Biochemist: The target is a rubrerythrin family protein from Eubacteriales, possibly a single domain of it: MDYLELLQRNLVDEIEATRAYAATMAMAPPGDIPVLLELLADETDHIAHVAQLISQQTGNPVDYSALVSGVE

The starting design is an 82-residue minibinder: MPMKDLLKQFSKLIVSAKKIFNEKKKGSEAEIRALMQEKLNEAKETLKQAAKKKGYSPAIQAQQNAYLDALHEFLLGVILNN

Predicted complex (target, then binder):
């Protein structure tokens, strides 16, 4: 597996972490919601950084459809 | 860059939701929806100005707005159901 393929897998993992935090909020006590929202915001920043690395490798913008699906 | 601009607004909208959740009163659903709508509108306006300055196409703007709408609905669910 080459570097670009590893970065693409890392992006998928970051998006899945975002989905996991979103799903976790459905069961979280109200006192934990602010921390989970902070973690969700941090994962958004991680996605941006990994996507930038991918774009540097390909010369093309990253497709965002996985991000929208993750938030829904 | 459209992705970076979008994700910056994502992060800001999530932080706004955190603040509204922390400071929500025994208030009406309508008041919470109005506050979150105001933050969504600010994010969309910021992206509109970025698009004007950087020359983003209307199709990119529509996609960005659709992503913000989806996040907004998710965040409202978090605030109103907890």

What is the site like?

Structural biologist: It is mostly helical. Target Leu37, Leu40, Ala41, Thr44, Ile47 and Ala48 form a largely nonpolar strip beside the acidic Glu38, Asp42 and Asp45, while Met25, Ile33, Tyr64 and Leu67 add hydrophobic surface. All structures and binding effects here are computed, not measured.

Biochemist: What does the edit of binder Phe21 to Lys, in helix 1, do?

Structural biologist: Its predicted effect is negative, so the starting design stays. An aromatic ring gives way to a charge, but neither design can be placed reliably on the target, so contacts offer no explanation.

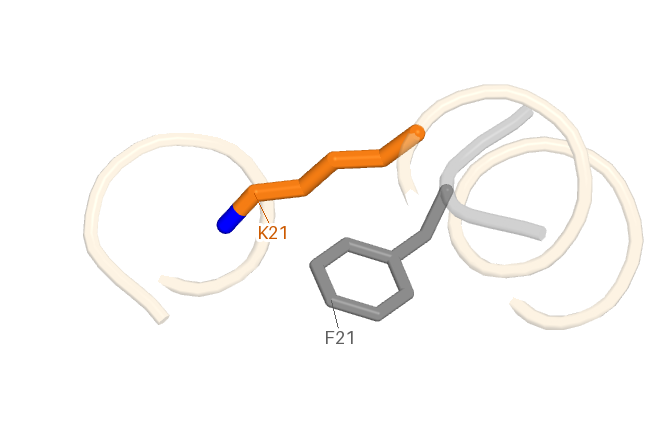
Phe21 to Lys, with the old binder laid onto the new pose, the old side chain gray and the new orange; target residues, blue in close-ups, are too distant to draw. Throughout, dashed lines are the polar contacts of just the one model drawn; only those that persist from model to model count as bonds in the text.

Biochemist: And Phe74 to Met, in helix 3?

Structural biologist: That is predicted to be neutral and is not kept. The side chain stays hydrophobic, and the binder's placement stays uncertain.

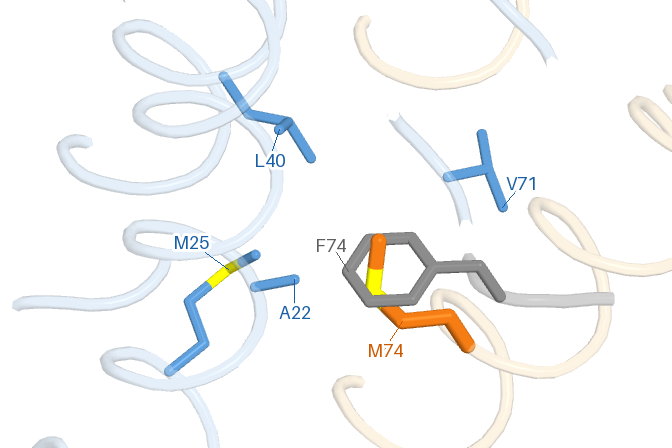
Phe74 to Met, with target Ala22, Met25, Leu40 and Val71.

Biochemist: What about Lys4 to Val, early in helix 1?

Structural biologist: It is predicted to be strongly beneficial, giving the best design so far. The binder now adopts a defined pose, with Val4 grazing target Ala48, Gln52 and Tyr64. Such light contact suggests that removing the long, charged lysine may matter as much as adding valine.

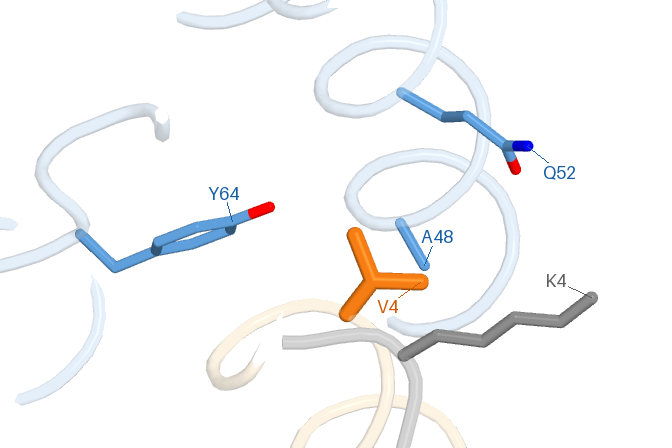
Lys4 to Val, with target Ala48, Gln52 and Tyr64.

Biochemist: How do Lys8 to His and Ile14 to Trp fare together in helix 1?

Structural biologist: They are predicted to destabilize the complex greatly and are dropped. Lys8 has no consistent target contact, whereas Ile14 rests on target Leu37, Leu40 and Ala41. The variant loses its defined pose. Tryptophan may be too bulky there, although the edits cannot be separated.

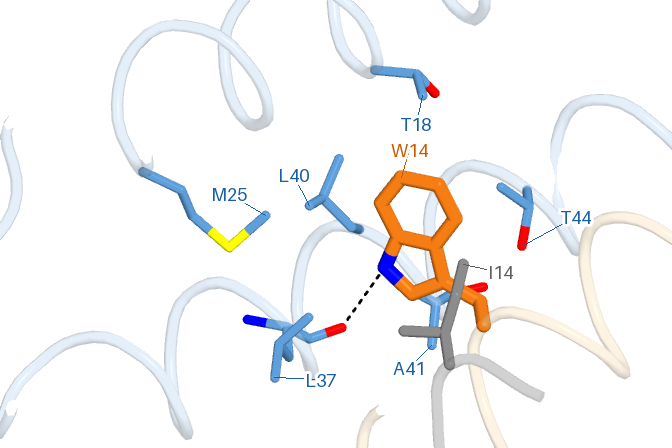
Ile14 to Trp, with target residues including Leu37, Leu40 and Ala41.

Biochemist: And Val15 to Arg, next door?

Structural biologist: The predicted effect is large and positive, and the edit is carried forward. Valine only brushes target Ala41. Arginine lies against it and forms salt bridges with target Glu38, Asp42 and Asp45, so its reach and positive charge probably suit this acidic patch. Binder Gln64 also gains a hydrogen bond to target Tyr64.

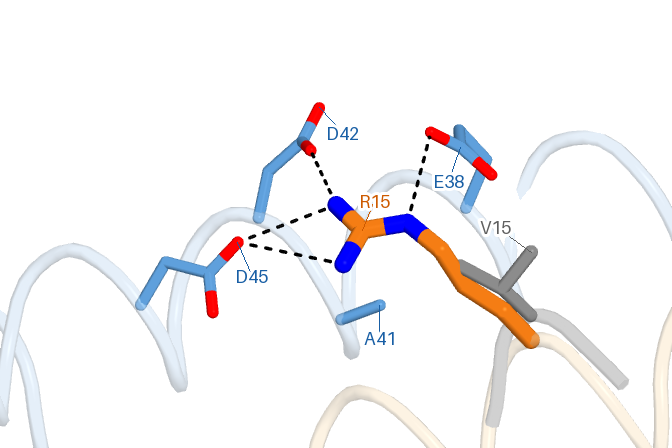
Val15 to Arg, with target Glu38, Ala41, Asp42 and Asp45.

Biochemist: What of Leu6 to Glu with Ile14 to Val, in the same helix?

Structural biologist: The pair is predicted to be deleterious and is set aside. Leu6 leans on target Tyr64, a contact glutamate loses. Val14 keeps isoleucine's partners, but the pose shifts and binder Pro2 also leaves that tyrosine. Reduced hydrophobic packing at either edited position could be responsible.

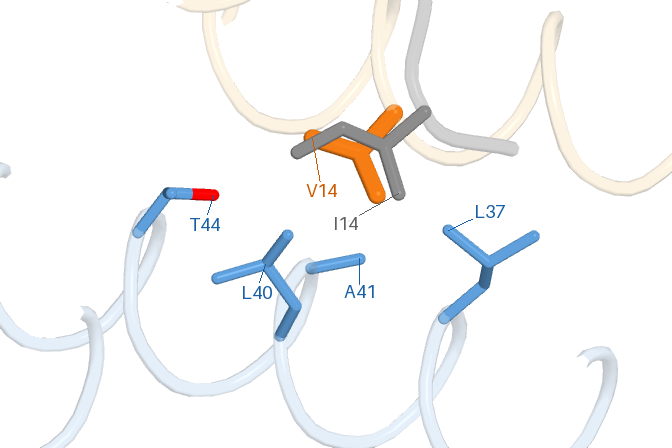
Ile14 to Val, with target Leu37, Leu40, Ala41 and Thr44.

Biochemist: Take Met1 to Gln at the N-terminus, plus Gln64 to Met in helix 3.

Structural biologist: The predicted effect is negative, so neither stays. Met1 lies against target Ser55, while glutamine just grazes target Pro61. Binder Met64 cannot keep the hydrogen bond to target Tyr64. Either loss might matter.

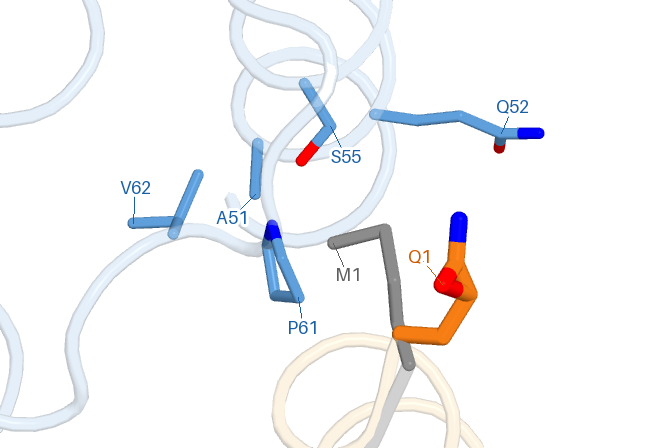
Met1 to Gln, with target residues including Gln52, Ser55 and Pro61.

Biochemist: And Phe10 to Ala, in helix 1?

Structural biologist: This variant is predicted to be strongly deleterious and is not kept. The ring sits against target Thr44, and with alanine the pose becomes uncertain, suggesting that this design relies on that packing.

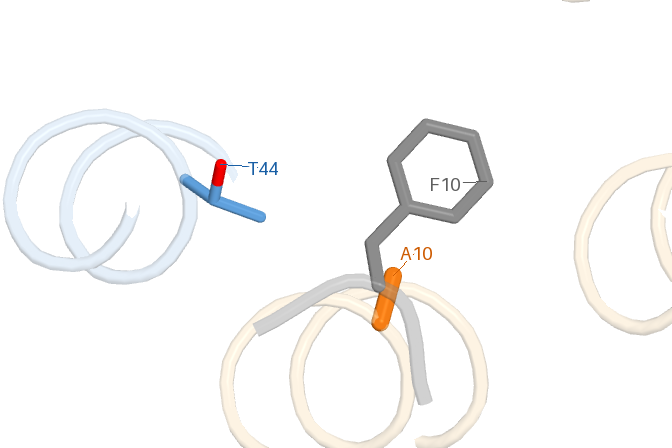
Phe10 to Ala, with target Thr44.

Biochemist: What happens with Gln63 to Phe, in helix 3?

Structural biologist: It is predicted to destabilize the complex, so glutamine stays. Gln63 contacts target Tyr64, whereas phenylalanine meets target Val68, and binder Gln64 loses its hydrogen bond to the tyrosine. The new hydrophobic contact apparently does not compensate.

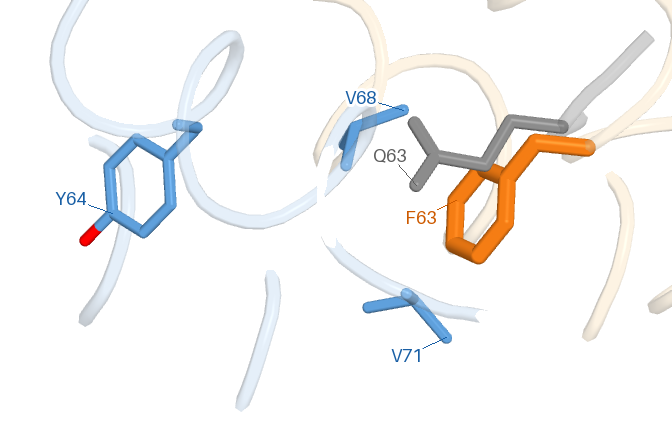
Gln63 to Phe, with target Tyr64, Val68 and Val71.

Biochemist: How about Met3 to Tyr with Lys18 to Gly, both in helix 1?

Structural biologist: Together they are predicted to be deleterious and are dropped. Tyr3 keeps methionine's contacts with target Val62 and Tyr64, adds a backbone hydrogen bond with the latter, and trades target Leu67 for Ala51. Gly18 gives up lysine's salt bridge with target Glu38 and most of its packing against Pro34 and Leu37. Glycine can also weaken helices, making it a plausible but unproven cause.

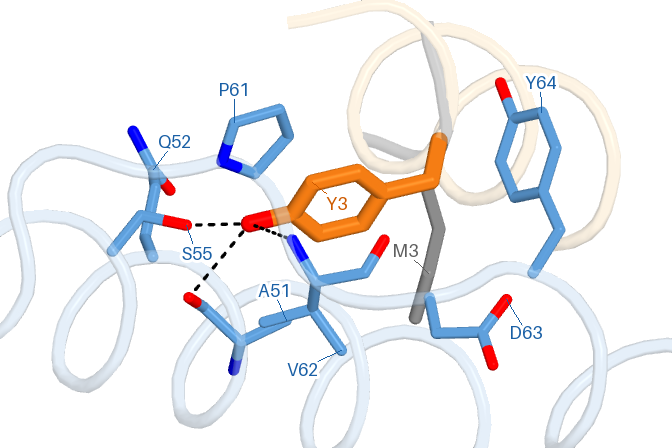
Met3 to Tyr, with target residues including Ala51, Val62 and Tyr64.

Biochemist: And Leu7 to Met, in that helix?

Structural biologist: It is predicted to be neutral, leaving the best design so far unchanged. Both side chains contact target Thr44, Ile47 and Ala48. Methionine also reaches target Leu67, but binder Ser11 loses packing against target Ala41 and Thr44, perhaps offsetting the gain.

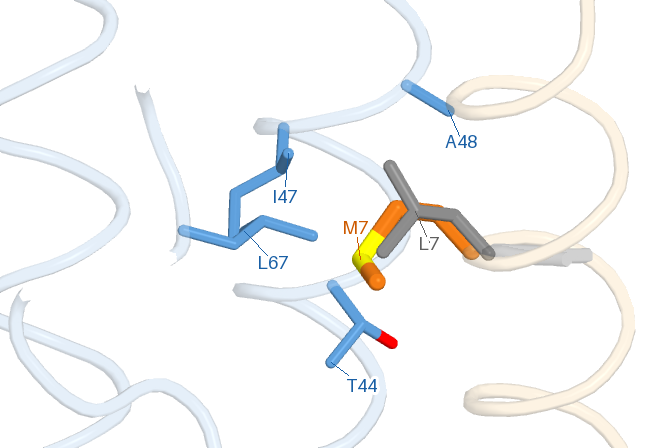
Leu7 to Met, with target Thr44, Ile47, Ala48 and Leu67.

Biochemist: What about Ala17 to Glu, further along?

Structural biologist: The predicted effect is strongly negative, so alanine stays. Alanine skims target Leu37, while glutamate presses against it, and binder Gln64 loses its hydrogen bond to target Tyr64. A carboxylate probably fits poorly beside a leucine on an already acidic helix.

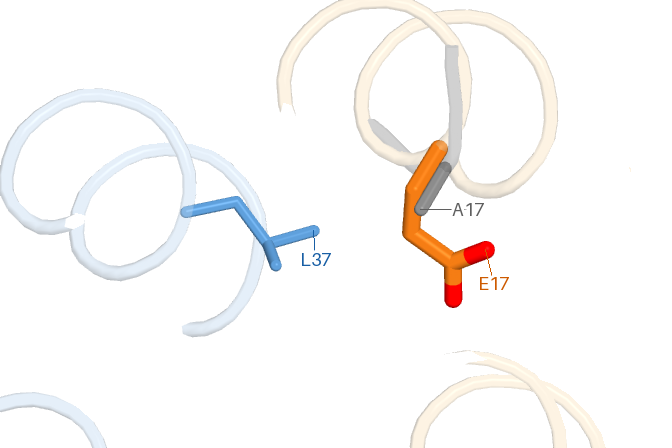
Ala17 to Glu, with target Leu37.

Biochemist: And binder Tyr67 to Glu, in helix 3?

Structural biologist: The edit is predicted to be neutral and is not adopted. Tyrosine contacts target Tyr64 and Val68, and glutamate keeps only Val68. The ring seems dispensable in this design.

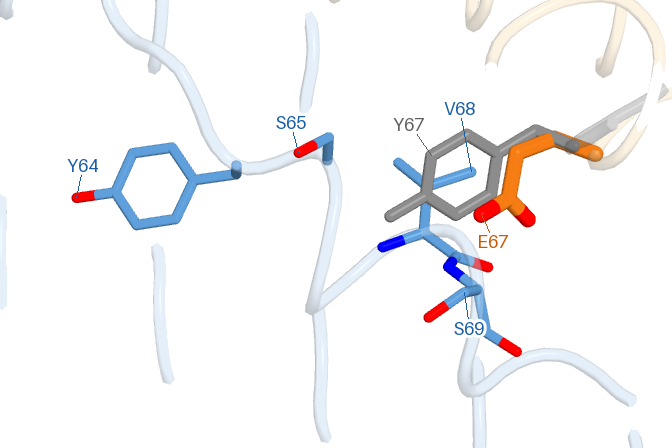
Tyr67 to Glu, with target Tyr64, Ser65, Val68 and Ser69.

Biochemist: What do Leu7 to Met and Phe10 to Ala do together?

Structural biologist: They are predicted to stabilize the complex, and this variant becomes the best design so far. Met7 again adds target Leu67 to leucine's contacts, while Ala10 retains only a trace of the ring's contact with target Thr44. Separately, the first edit is predicted to be neutral and the second strongly deleterious, so the benefit belongs to the combination. Removing the ring may let methionine settle better, but the contacts do not establish that.

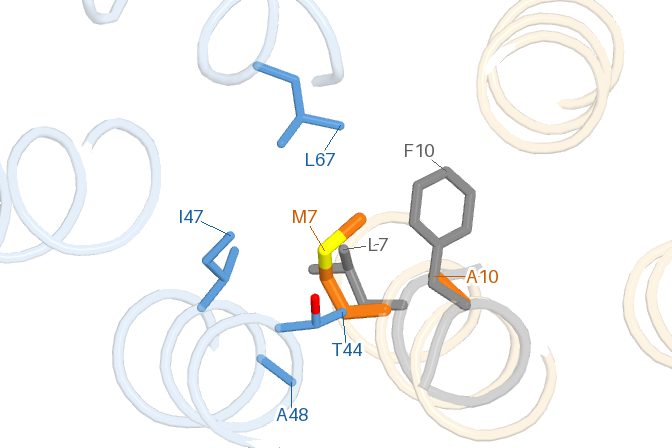
Leu7 to Met and Phe10 to Ala, with target Thr44, Ile47, Ala48 and Leu67.

Biochemist: How does Gln63 to Ile compare?

Structural biologist: It is predicted to be strongly deleterious and is discarded. The pose shifts, and position 63 leaves target Tyr64 for target Leu11, Ile15 and Ile47, while binder Met3 loses target Val62 and Leu67. Both hydrophobic replacements abandon the tyrosine, suggesting that glutamine helps position helix 3.

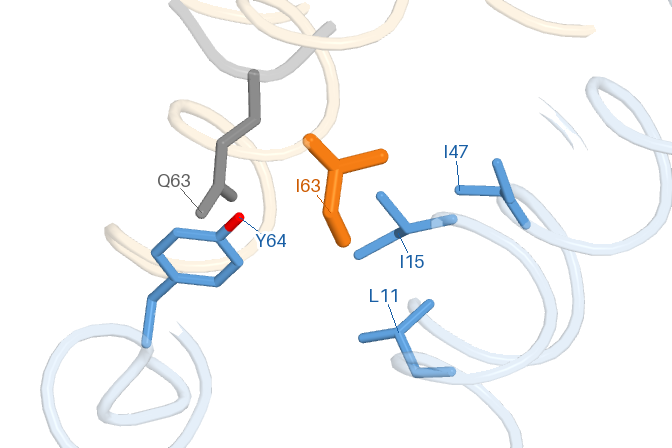
Gln63 to Ile, with the old binder laid onto the new pose, and target Leu11, Ile15, Ile47 and Tyr64.

Biochemist: And Met7 to Val with Asn82 to Met, at the C-terminus?

Structural biologist: The predicted effect is large and negative, so neither is kept. Val7 retains target Ile47 and Ala48 but loses Thr44 and Leu67. The pose shifts, again pulling binder Met3 off target Val62 and Leu67. Either residue at position 82 only brushes target Pro30 and Ile33, so the short, branched valine is the likelier cause, though no variant isolates it.

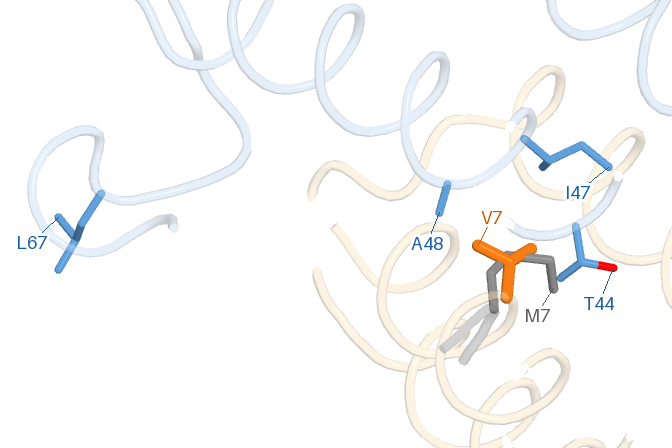
Met7 to Val, with target Thr44, Ile47, Ala48 and Leu67.

Biochemist: Which design ranks best overall?

Structural biologist: The one carrying Lys4 to Val, Leu7 to Met, Phe10 to Ala and Val15 to Arg, together predicted to be strongly beneficial relative to the start: MPMVDLMKQASKLIRSAKKIFNEKKKGSEAEIRALMQEKLNEAKETLKQAAKKKGYSPAIQAQQNAYLDALHEFLLGVILNN

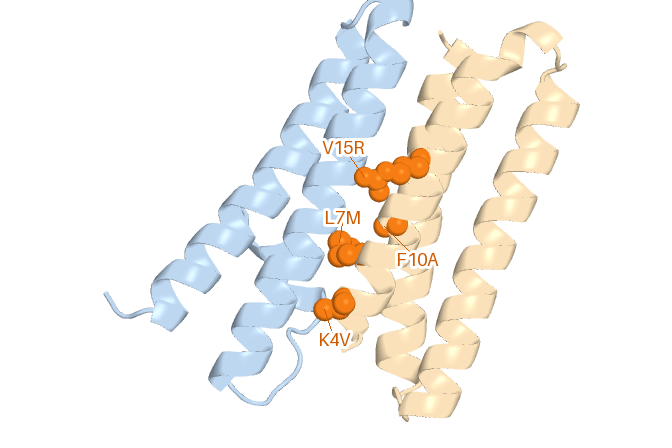
The whole final complex, with the target pale blue, the binder pale orange and side chains that differ from the start as orange spheres.

Biochemist: So what does this target want from a binder?

Structural biologist: The predictions favor a helix 1 that lays nonpolar side chains along the target: Met3 and Leu6 at target Tyr64, compact Val4 at target Ala48, and Ile14 at target Leu37, Leu40 and Ala41. Met7 reaches target Leu67, but improves on leucine only when paired with Ala10. Long, positive side chains suit the acidic patch, with binder Arg15 bridging target Glu38, Asp42 and Asp45, and binder Lys18 also meeting Glu38. On helix 3, polar Gln63 is favored beside target Tyr64, while binder Phe74 and Val78 cover target Met25.

The predictions disfavor lysine at binder position 4, glutamate at 17, phenylalanine or isoleucine at 63, and alanine at 10 while 7 remains leucine. Less certainly, because the edits come in pairs, they argue against tryptophan at 14, glutamate at 6, valine at 7 and glycine at 18.